# Tuning an antibody interface against CutA

The starting design was an antibody Fv set against CutA, a divalent cation tolerance protein from Euryarchaeota. Its heavy chain (HC) lay along one target helix, while its light chain (LC) covered the end of another helix, the following loop and nearby strands. All structures and binding effects described here were computed, and none was measured in an experiment.

Target sequence: MESDEHNQVVVVFCTVPSGSAHTIAGELLDKHLAACVNIFPVRSMYRWEGSLCDDSEDLLIIKTCAGKSSLLTEVLVSIHPYAVPEVLCLPVQGGFSGYLSWVVGEVYPAHSNS

Starting design: VH: EVQLVQSGAEVKKPGASVKVSCKASGYTFLHYEIYWVRQAPGQGLEWIGEIIPVNGVTNFNEKFKSRATLTVDTSTSTAYLELSSLRSEDTAVYYCARMLVSTYWGQGTLVTVSS VL: DIQMTQSPSSLSASVGDRVTITCKASQNKRFAVAWFQQKPGKAPKGLIRSTSTLESGVPSRFSGSGSGTDFTLTISSLQPEDFATYYCQQYASVPTTFGQGTKVEIK

Predicted structure:
Amino acid sequence: MESDEHNQVVVVFCTVPSGSAHTIAGELLDKHLAACVNIFPVRSMYRWEGSLCDDSEDLLIIKTCAGKSSLLTEVLVSIHPYAVPEVLCLPVQGGFSGYLSWVVGEVYPAHSNS
Amino acid sequence: EVQLVQSGAEVKKPGASVKVSCKASGYTFLHYEIYWVRQAPGQGLEWIGEIIPVNGVTNFNEKFKSRATLTVDTSTSTAYLELSSLRSEDTAVYYCARMLVSTYWGQGTLVTVSS
Amino acid sequence: DIQMTQSPSSLSASVGDRVTITCKASQNKRFAVAWFQQKPGKAPKGLIRSTSTLESGVPSRFSGSGSGTDFTLTISSLQPEDFATYYCQQYASVPTTFGQGTKVEIK
Repeated sequence: MESDEHNQVVVVFCTVPSGSAHTIAGELLDKHLAACVNIFPVRSMYRWEGSLCDDSEDLLIIKTCAGKSSLLTEVLVSIHPYAVPEVLCLPVQGGFSGYLSWVVGEVYPAHSNS
Repeated sequence: EVQLVQSGAEVKKPGASVKVSCKASGYTFLHYEIYWVRQAPGQGLEWIGEIIPVNGVTNFNEKFKSRATLTVDTSTSTAYLELSSLRSEDTAVYYCARMLVSTYWGQGTLVTVSS
Repeated sequence: DIQMTQSPSSLSASVGDRVTITCKASQNKRFAVAWFQQKPGKAPKGLIRSTSTLESGVPSRFSGSGSGTDFTLTISSLQPEDFATYYCQQYASVPTTFGQGTKVEIK
């Protein structure tokens, strides 16, 4: 029962330009690739092709299941406005069981067999 | 299928306002931003602004910010562009669009501004 | 603001030719580009997003590539229905901006 790895809740971090966050989050919800997407404004510093960059962006904090993480990554990369988008999958070590069960239920809806 | 259907052509005098509608169907209206783009005769595409239907938040091209208003009516899945203080150089086809994930454009609304 | 400059502004080619349209950004901002096709009297149609991802229903003769400031749209074997004007777009930085367009005429 506890060995069901594809139902393990994971968190995926993905940064997006301001102005695209809601559409990307909406697509993930519509496709049941995520149960919840937090949209959090960030300032980002990094190098890109030798230049120092300093941008205002949004961080998507995506709650989903391990069994969906590969497809989620593929979808994010296919729609992302950036050439090399940040998509990082982090395991969830534990949490409130009610929330974790809700995430699994949203990502794997029981009515999809109809 | 996704459709964006716009209101009909308008003829306006300088100084008037115009309000163009864009009725969306075939998708979850609240989940996707609506973009407004215009194209003057023989010219390229120019972004006016965008609106997030779920909360009404807008972003504008600075060129239009003082004259453009973007709104939505979520009960009818309809977005609106209102452009005030019209000038002859505002003569253009005005498009609504849903971009980013999959691209859908309205059919366009010709707005002609002449005295 | 990021300016997108296309070249050439127009071209003529024969059916079957390989056509390349370029789009250069005024700054290197790690963005991808989209490409649009517009036929006279019609709304633009999406071809490519994220620099190289074909939109659904777009023929495989269309491809996109590029990085940094330099992006290309390629039509590998031009067909009569490809007569149109083509636009690139950056959509990562506000305001989103379009190239001025490239008109492709079929001989």

Numbering is sequential along each chain, without an antibody scheme. Binder residues are marked HC or LC, and unmarked residues belong to CutA.

HC His31, HC Tyr32 and HC Glu33 hydrogen-bonded along the helix bearing Thr23, Glu27 and Asp30. HC Leu100 and HC Val101, in CDR-H3, spanned from that helix to Pro81 and Ile79. LC Arg30 rested against Tyr46, Trp48 and Tyr82 and formed a salt bridge with Glu57.

Each trial was compared with the working design, meaning the best one so far.

## Trial 1

Histidine in place of each of HC Thr28, HC Tyr32 and HC Val101 was predicted to weaken binding greatly. The tyrosine had hydrogen-bonded to Glu27 and Asp30, which the shorter histidine may struggle to reach. With no reliable pose for the variant, the cause remained uncertain.

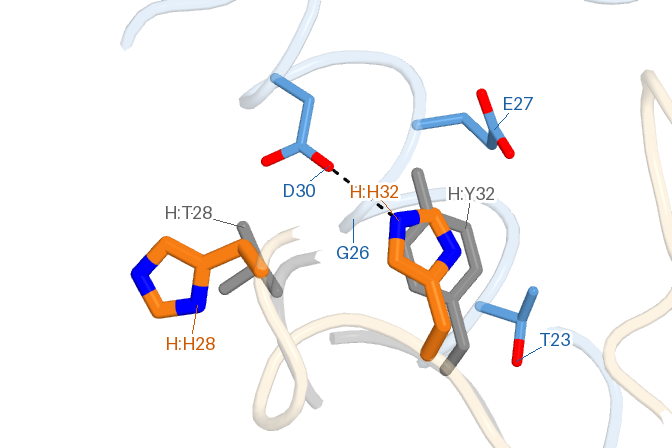
Histidine in place of HC Tyr32 and HC Thr28 near Glu27 and Asp30, with old side chains gray, new ones orange and target residues blue. Each close-up shows one of several predicted models, with close polar atoms joined by dashes; only those that persist from model to model count as bonds in the text.

## Trial 2

With isoleucine in place of HC Val101, arginine in place of LC Lys29 and serine in place of LC Thr96, computed binding went down sharply. The valine had leaned on Glu27 and Ile79, and the lysine had paired with Asp55. These conservative changes left the pose uncertain and the loss unexplained.

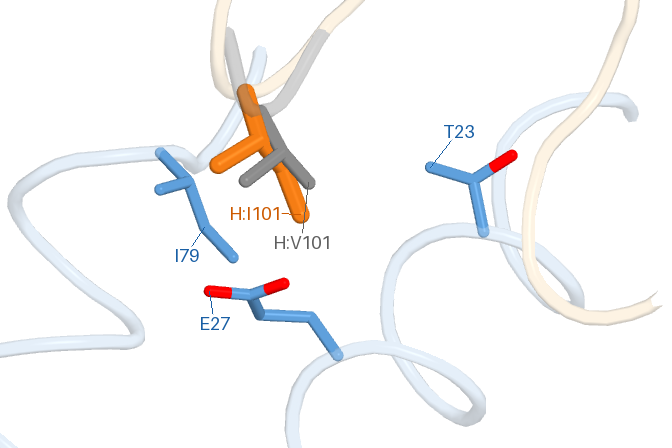
Isoleucine in place of HC Val101 near Glu27 and Ile79, overlaid on the earlier pose.

## Trial 3

Leucine went in place of HC His31, phenylalanine in place of HC Tyr32 and serine in place of LC Arg49. Predicted affinity decreased steeply, and no dependable pose emerged. Neither new HC side chain could keep the hydrogen bonds to Asp30, and serine probably fell short of the Ser78 backbone.

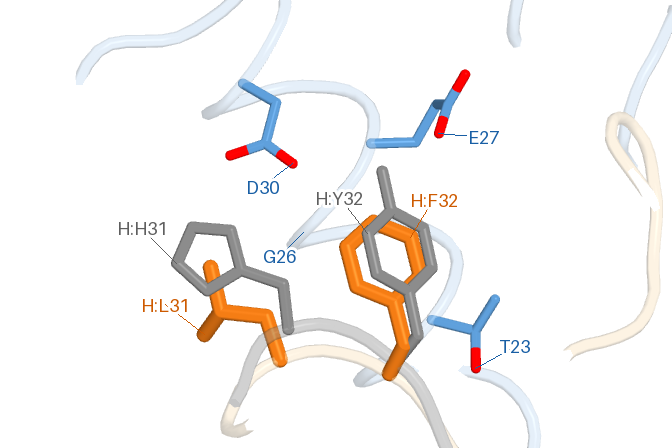
Phenylalanine in place of HC Tyr32 and leucine in place of HC His31, near Glu27 and Asp30.

## Trial 4

Glutamine in place of both LC Arg30 and LC Thr53, with tryptophan in place of LC Arg49, was predicted to be strongly deleterious. The new contacts were uncertain, but neutral glutamine cannot form a salt bridge with Glu57, and tryptophan may have fitted poorly beside Ser78 and Ile79.

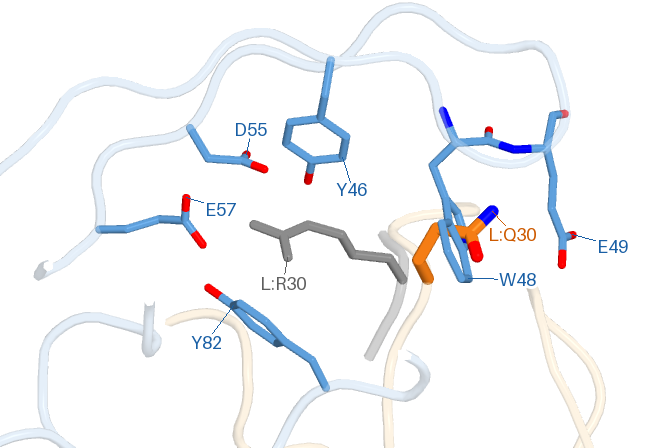
Glutamine in place of LC Arg30 near Trp48 and Glu57, overlaid on the earlier pose.

## Trial 5

Computed binding dropped heavily with histidine in place of HC Asn55 and valine in place of LC Ser50. The asparagine had only grazed His22, whereas the serine had hydrogen-bonded to the backbone of Ser78 and His80. Losing its hydroxyl was a plausible cause, though the variant could not be placed reliably.

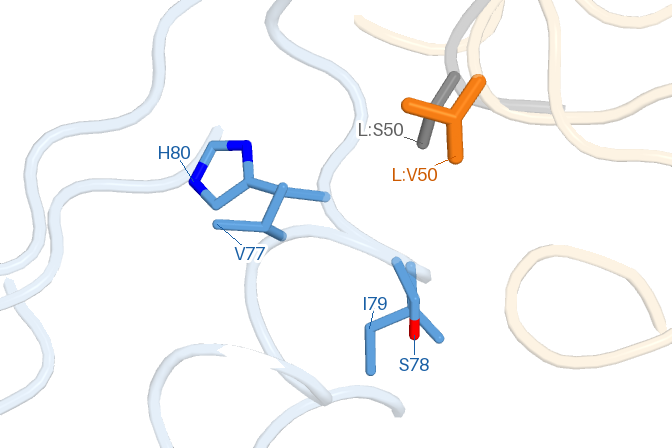
Valine in place of LC Ser50, near Ser78 and His80.

## Trial 6

Tyrosine in place of HC Leu100, phenylalanine in place of LC Arg49 and isoleucine in place of LC Ala92 were together predicted to weaken binding. Both the leucine and the alanine had touched Pro81, so larger replacements may have crowded it. The pose was too uncertain to check.

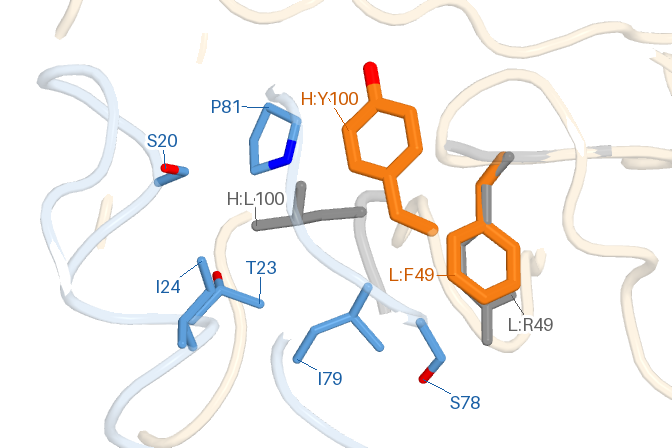
Tyrosine in place of HC Leu100 and phenylalanine in place of LC Arg49 near Ile79 and Pro81, overlaid on the earlier pose.

## Trial 7

With serine in place of HC Val101, leucine in place of LC Phe31 and alanine in place of LC Tyr91, predicted affinity increased. All three entered the working design.

Serine gave up valine's contact with Ile79 but hydrogen-bonded to Glu27, and a hydroxyl probably suits that carboxylate better than a methyl does. LC Leu31 stayed peripheral. LC Ala91 only brushed Pro81, which LC Ala32 now pressed against, and LC Ser50 lost its bond to Ser78. No single change could be credited.

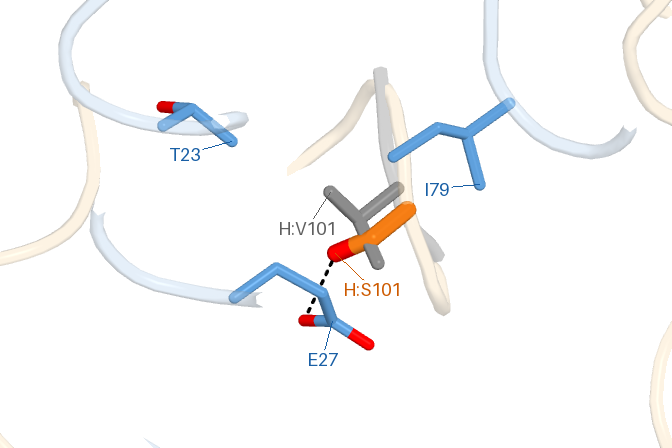
Serine in place of HC Val101, near Glu27 and Ile79.

## Trial 8

Leucine in place of HC Tyr32, tryptophan in place of HC Glu50 and proline in place of HC Ser101 sent computed binding far down. No trustworthy pose resulted. Both the tyrosine and the serine had offered Glu27 a hydroxyl, so that acid may have been left without partners.

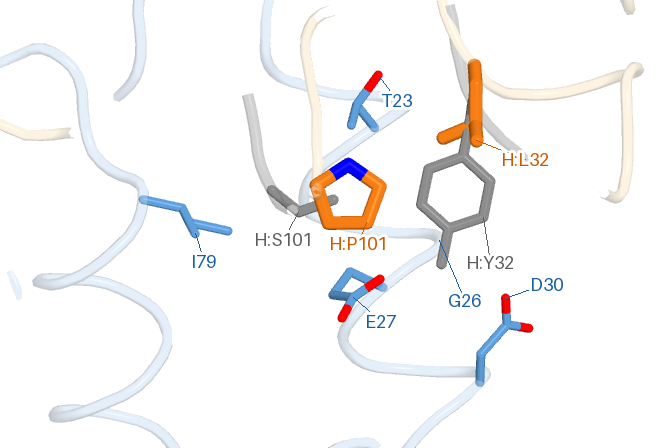
Leucine in place of HC Tyr32 and proline in place of HC Ser101, near Glu27 and Asp30.

## Trial 9

This trial put glutamate in place of HC Tyr32, aspartate in place of HC Asn55 and valine in place of LC Leu31. The set was predicted to be highly deleterious. Glutamate would plausibly be repelled by the tyrosine's former partners, Glu27 and Asp30, although the pose was unresolved.

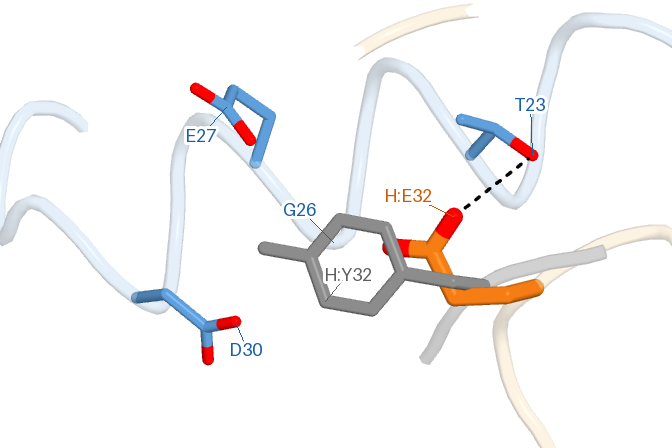
Glutamate in place of HC Tyr32, near Glu27 and Asp30.

## Trial 10

Valine in place of HC Thr28 and asparagine in place of LC Leu31 decreased predicted affinity. Both positions merely skimmed CutA before and after. The effect may have been indirect, since HC Leu100 lost contact with Ile24 and LC Arg49 with Ile79.

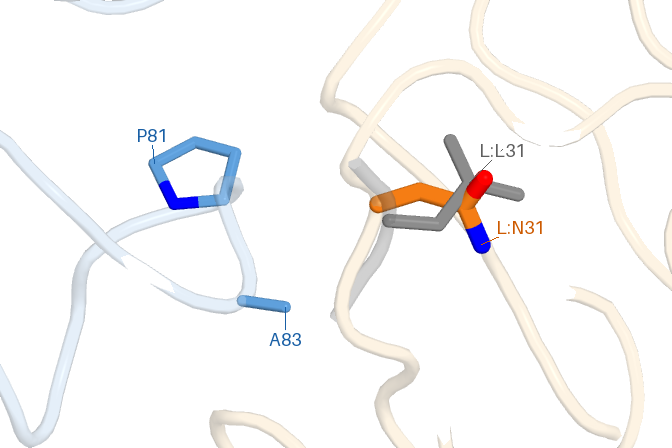
Asparagine in place of LC Leu31, near Pro81 and Ala83.

## Trial 11

Threonine in place of HC Ile52 and valine in place of LC Thr53 were predicted to strengthen binding, and both were kept. Like their predecessors, they lay against His22 and Ser78 respectively. LC Ser50 regained its hydrogen bond to the Ser78 backbone, suggesting that CDR-L2 had settled more favorably.

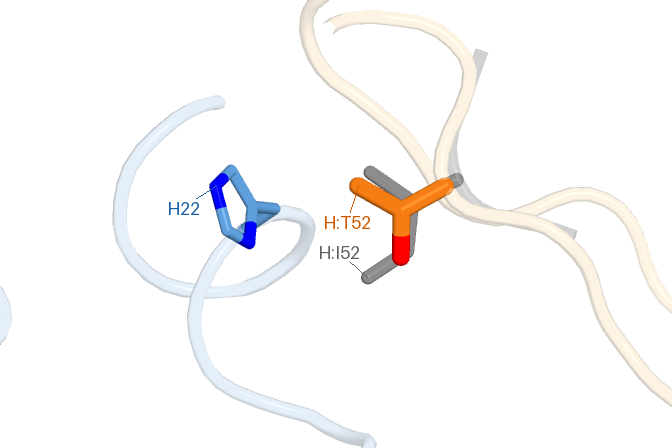
Threonine in place of HC Ile52, beside His22.

## Trial 12

With leucine in place of HC Thr52, histidine in place of HC Arg98 and glycine in place of LC Arg30, computed binding plunged. The complex could not be modelled with confidence. Glycine, lacking a side chain, could replace neither the contacts with the aromatic patch nor the salt bridges to Asp55 and Glu57, likely a major cost.

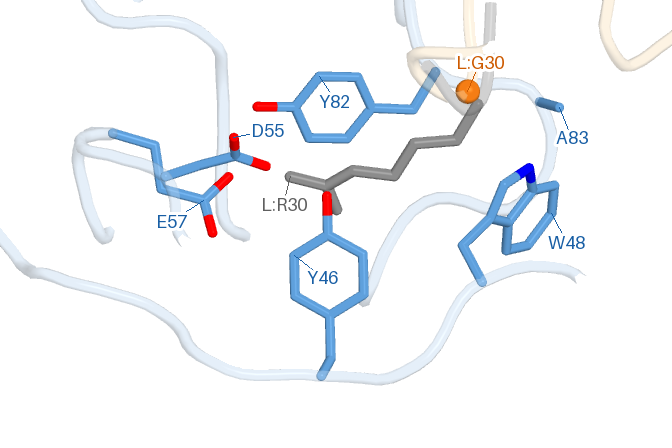
Glycine in place of LC Arg30 near Trp48, Asp55 and Glu57, overlaid on the earlier pose.

## Trial 13

Serine in place of HC Tyr35, asparagine in place of HC Arg98 and histidine in place of HC Leu100 were predicted to be deleterious. Histidine kept the contacts with Ser20 and Thr23 and added a hydrogen bond to the Gly19 backbone. That gain was perhaps outweighed as HC Tyr32 lost its bond to Glu27, and LC Ser50 its bond to Ser78.

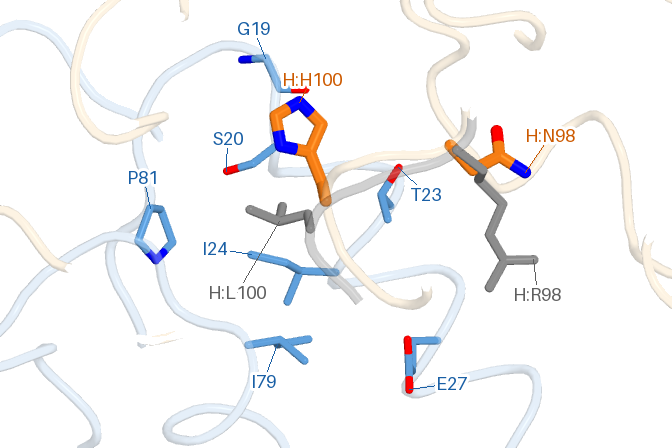
Histidine in place of HC Leu100 and asparagine in place of HC Arg98, near Gly19, Thr23 and Glu27.

## Trial 14

Proline went in place of HC Thr52 and tyrosine in place of HC Ser101, and predicted affinity decreased. Proline still touched His22. Tyrosine spread across Glu27, Lys31 and Ile79 but lacked serine's hydrogen bond to Glu27, which may have mattered more than the added surface.

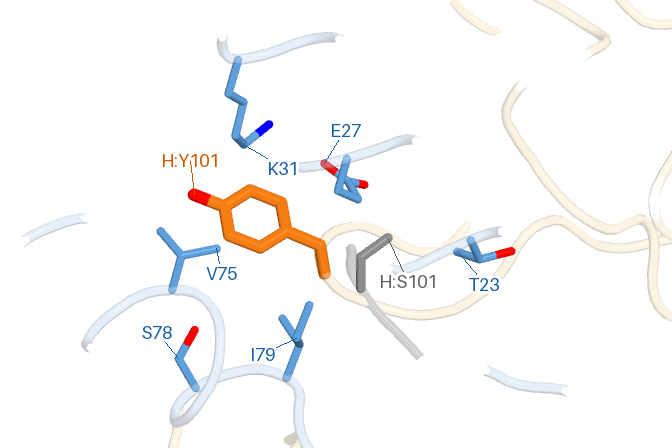
Tyrosine in place of HC Ser101, near Glu27, Lys31 and Ile79.

## Trial 15

Alanine in place of HC Val54 and isoleucine in place of HC Leu100 were predicted to be beneficial, and joined the working design. The alanine, like the valine, hardly met His22. Isoleucine kept Ser20 and exchanged Thr23 for Ile24 and Pro81, nonpolar partners that plausibly suit it. HC Tyr35 also gained a hydrogen bond to the Gly19 backbone, and HC Ser101 reached Ile79.

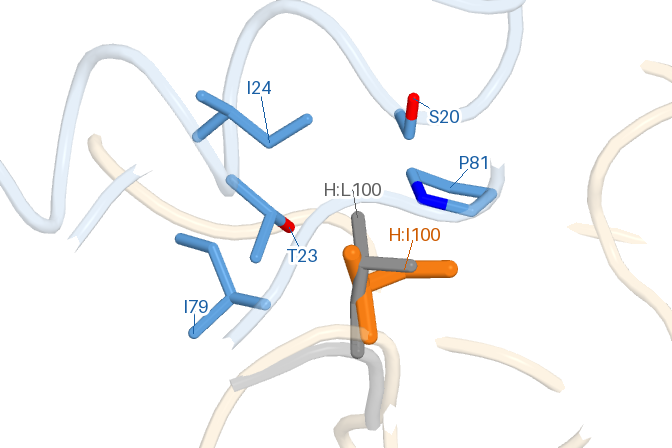
Isoleucine in place of HC Leu100, near Ser20, Ile24 and Pro81.

## Trial 16

With histidine in place of HC Tyr32 and glutamine in place of LC Arg30, computed binding went down. Histidine stayed against the helix but lost the hydrogen bonds to Glu27 and Asp30. Glutamine kept contacts with Tyr46, Trp48, Tyr82 and Ala83 but lost the salt bridges. Occupying these sites without engaging their acids seemed insufficient.

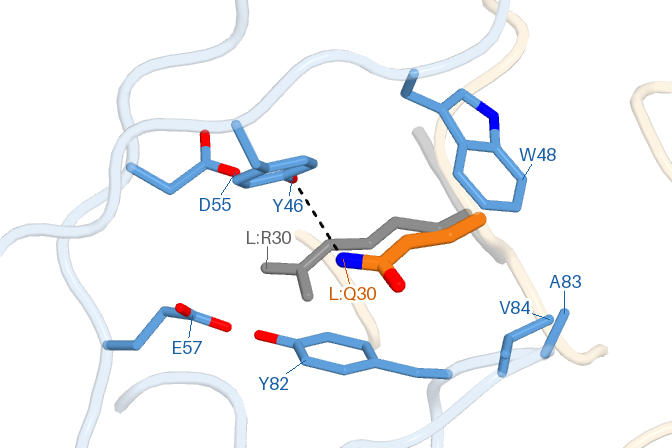
Glutamine in place of LC Arg30, near Tyr46, Trp48, Asp55 and Glu57.

## Trial 17

Glycine in place of HC Ala54, lysine in place of LC Asn28 and leucine in place of LC Ala32 were predicted to weaken binding severely. Lysine lost asparagine's hydrogen bonds to Trp48 and Glu49. Leucine extended the contact from Pro81 to Tyr82 and Ala83 but may have displaced its neighbors, as HC Ile100 left Pro81 and LC Arg30 lost its bond to Tyr82.

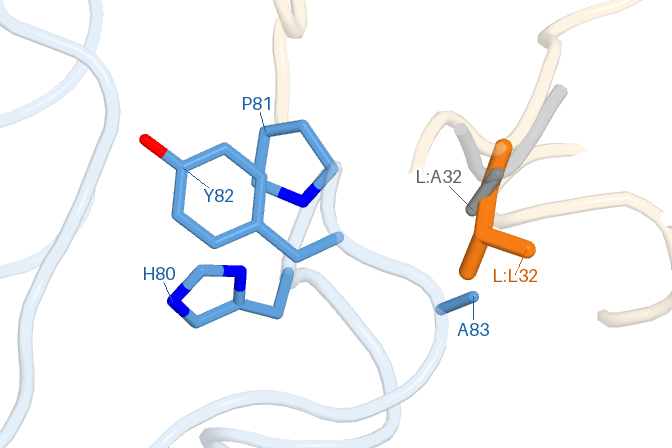
Leucine in place of LC Ala32, near Pro81, Tyr82 and Ala83.

## Trial 18

Aspartate in place of HC Tyr32 and glutamine in place of LC Lys29 brought a large decrease in predicted affinity. The lysine had by then only a glancing contact with Asp55. An acid facing Glu27 and Asp30 was the likelier cause, though no firm pose confirmed it.

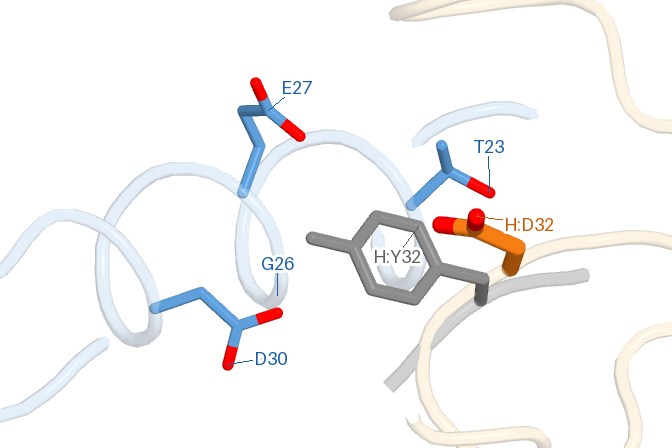
Aspartate in place of HC Tyr32, near Glu27 and Asp30.

## What CutA wants from a binder

The best design came from trial 15, retained the changes from trials 7 and 11, and was predicted to bind far more strongly than the start.

Final design: VH: EVQLVQSGAEVKKPGASVKVSCKASGYTFLHYEIYWVRQAPGQGLEWIGEITPANGVTNFNEKFKSRATLTVDTSTSTAYLELSSLRSEDTAVYYCARMISSTYWGQGTLVTVSS VL: DIQMTQSPSSLSASVGDRVTITCKASQNKRLAVAWFQQKPGKAPKGLIRSTSVLESGVPSRFSGSGSGTDFTLTISSLQPEDFATYYCQQAASVPTTFGQGTKVEIK

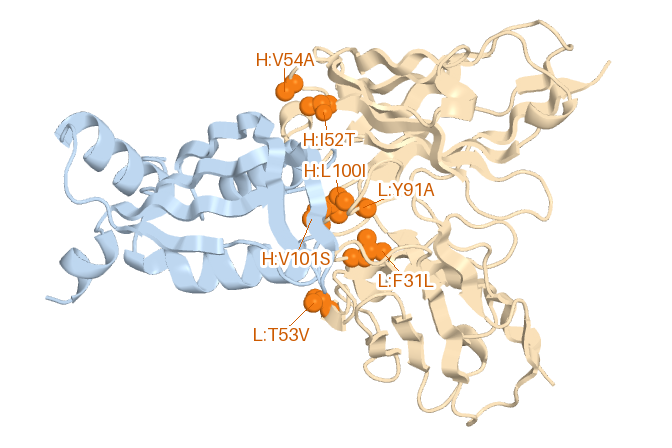
The final complex, with CutA pale blue, the binder pale orange and side chains that differ from the start as orange spheres.

Because changes always came in groups, preferences at single positions are inferences. Along the acidic helix, the predictions favor hydrogen-bond donors: HC Tyr32 for Glu27 and Asp30, and the compact HC Ser101 for Glu27. Beside Ile24 and Pro81 they favor an aliphatic side chain such as HC Ile100 over a ring.

On the light chain, they favor LC Arg30, long enough to lie on the aromatic patch and positively charged to meet Asp55 and Glu57. Around it, they favor keeping LC Asn28 for Trp48 and Glu49, LC Arg49 and LC Ser50 for the backbone near Ser78, and the small LC Ala32 and LC Ala92 against Pro81.

The predictions argue against replacing HC Tyr32, whether with an acid, histidine or a nonpolar residue, against removing the charge of LC Arg30, and against adding bulk at HC Ser101 or around Pro81.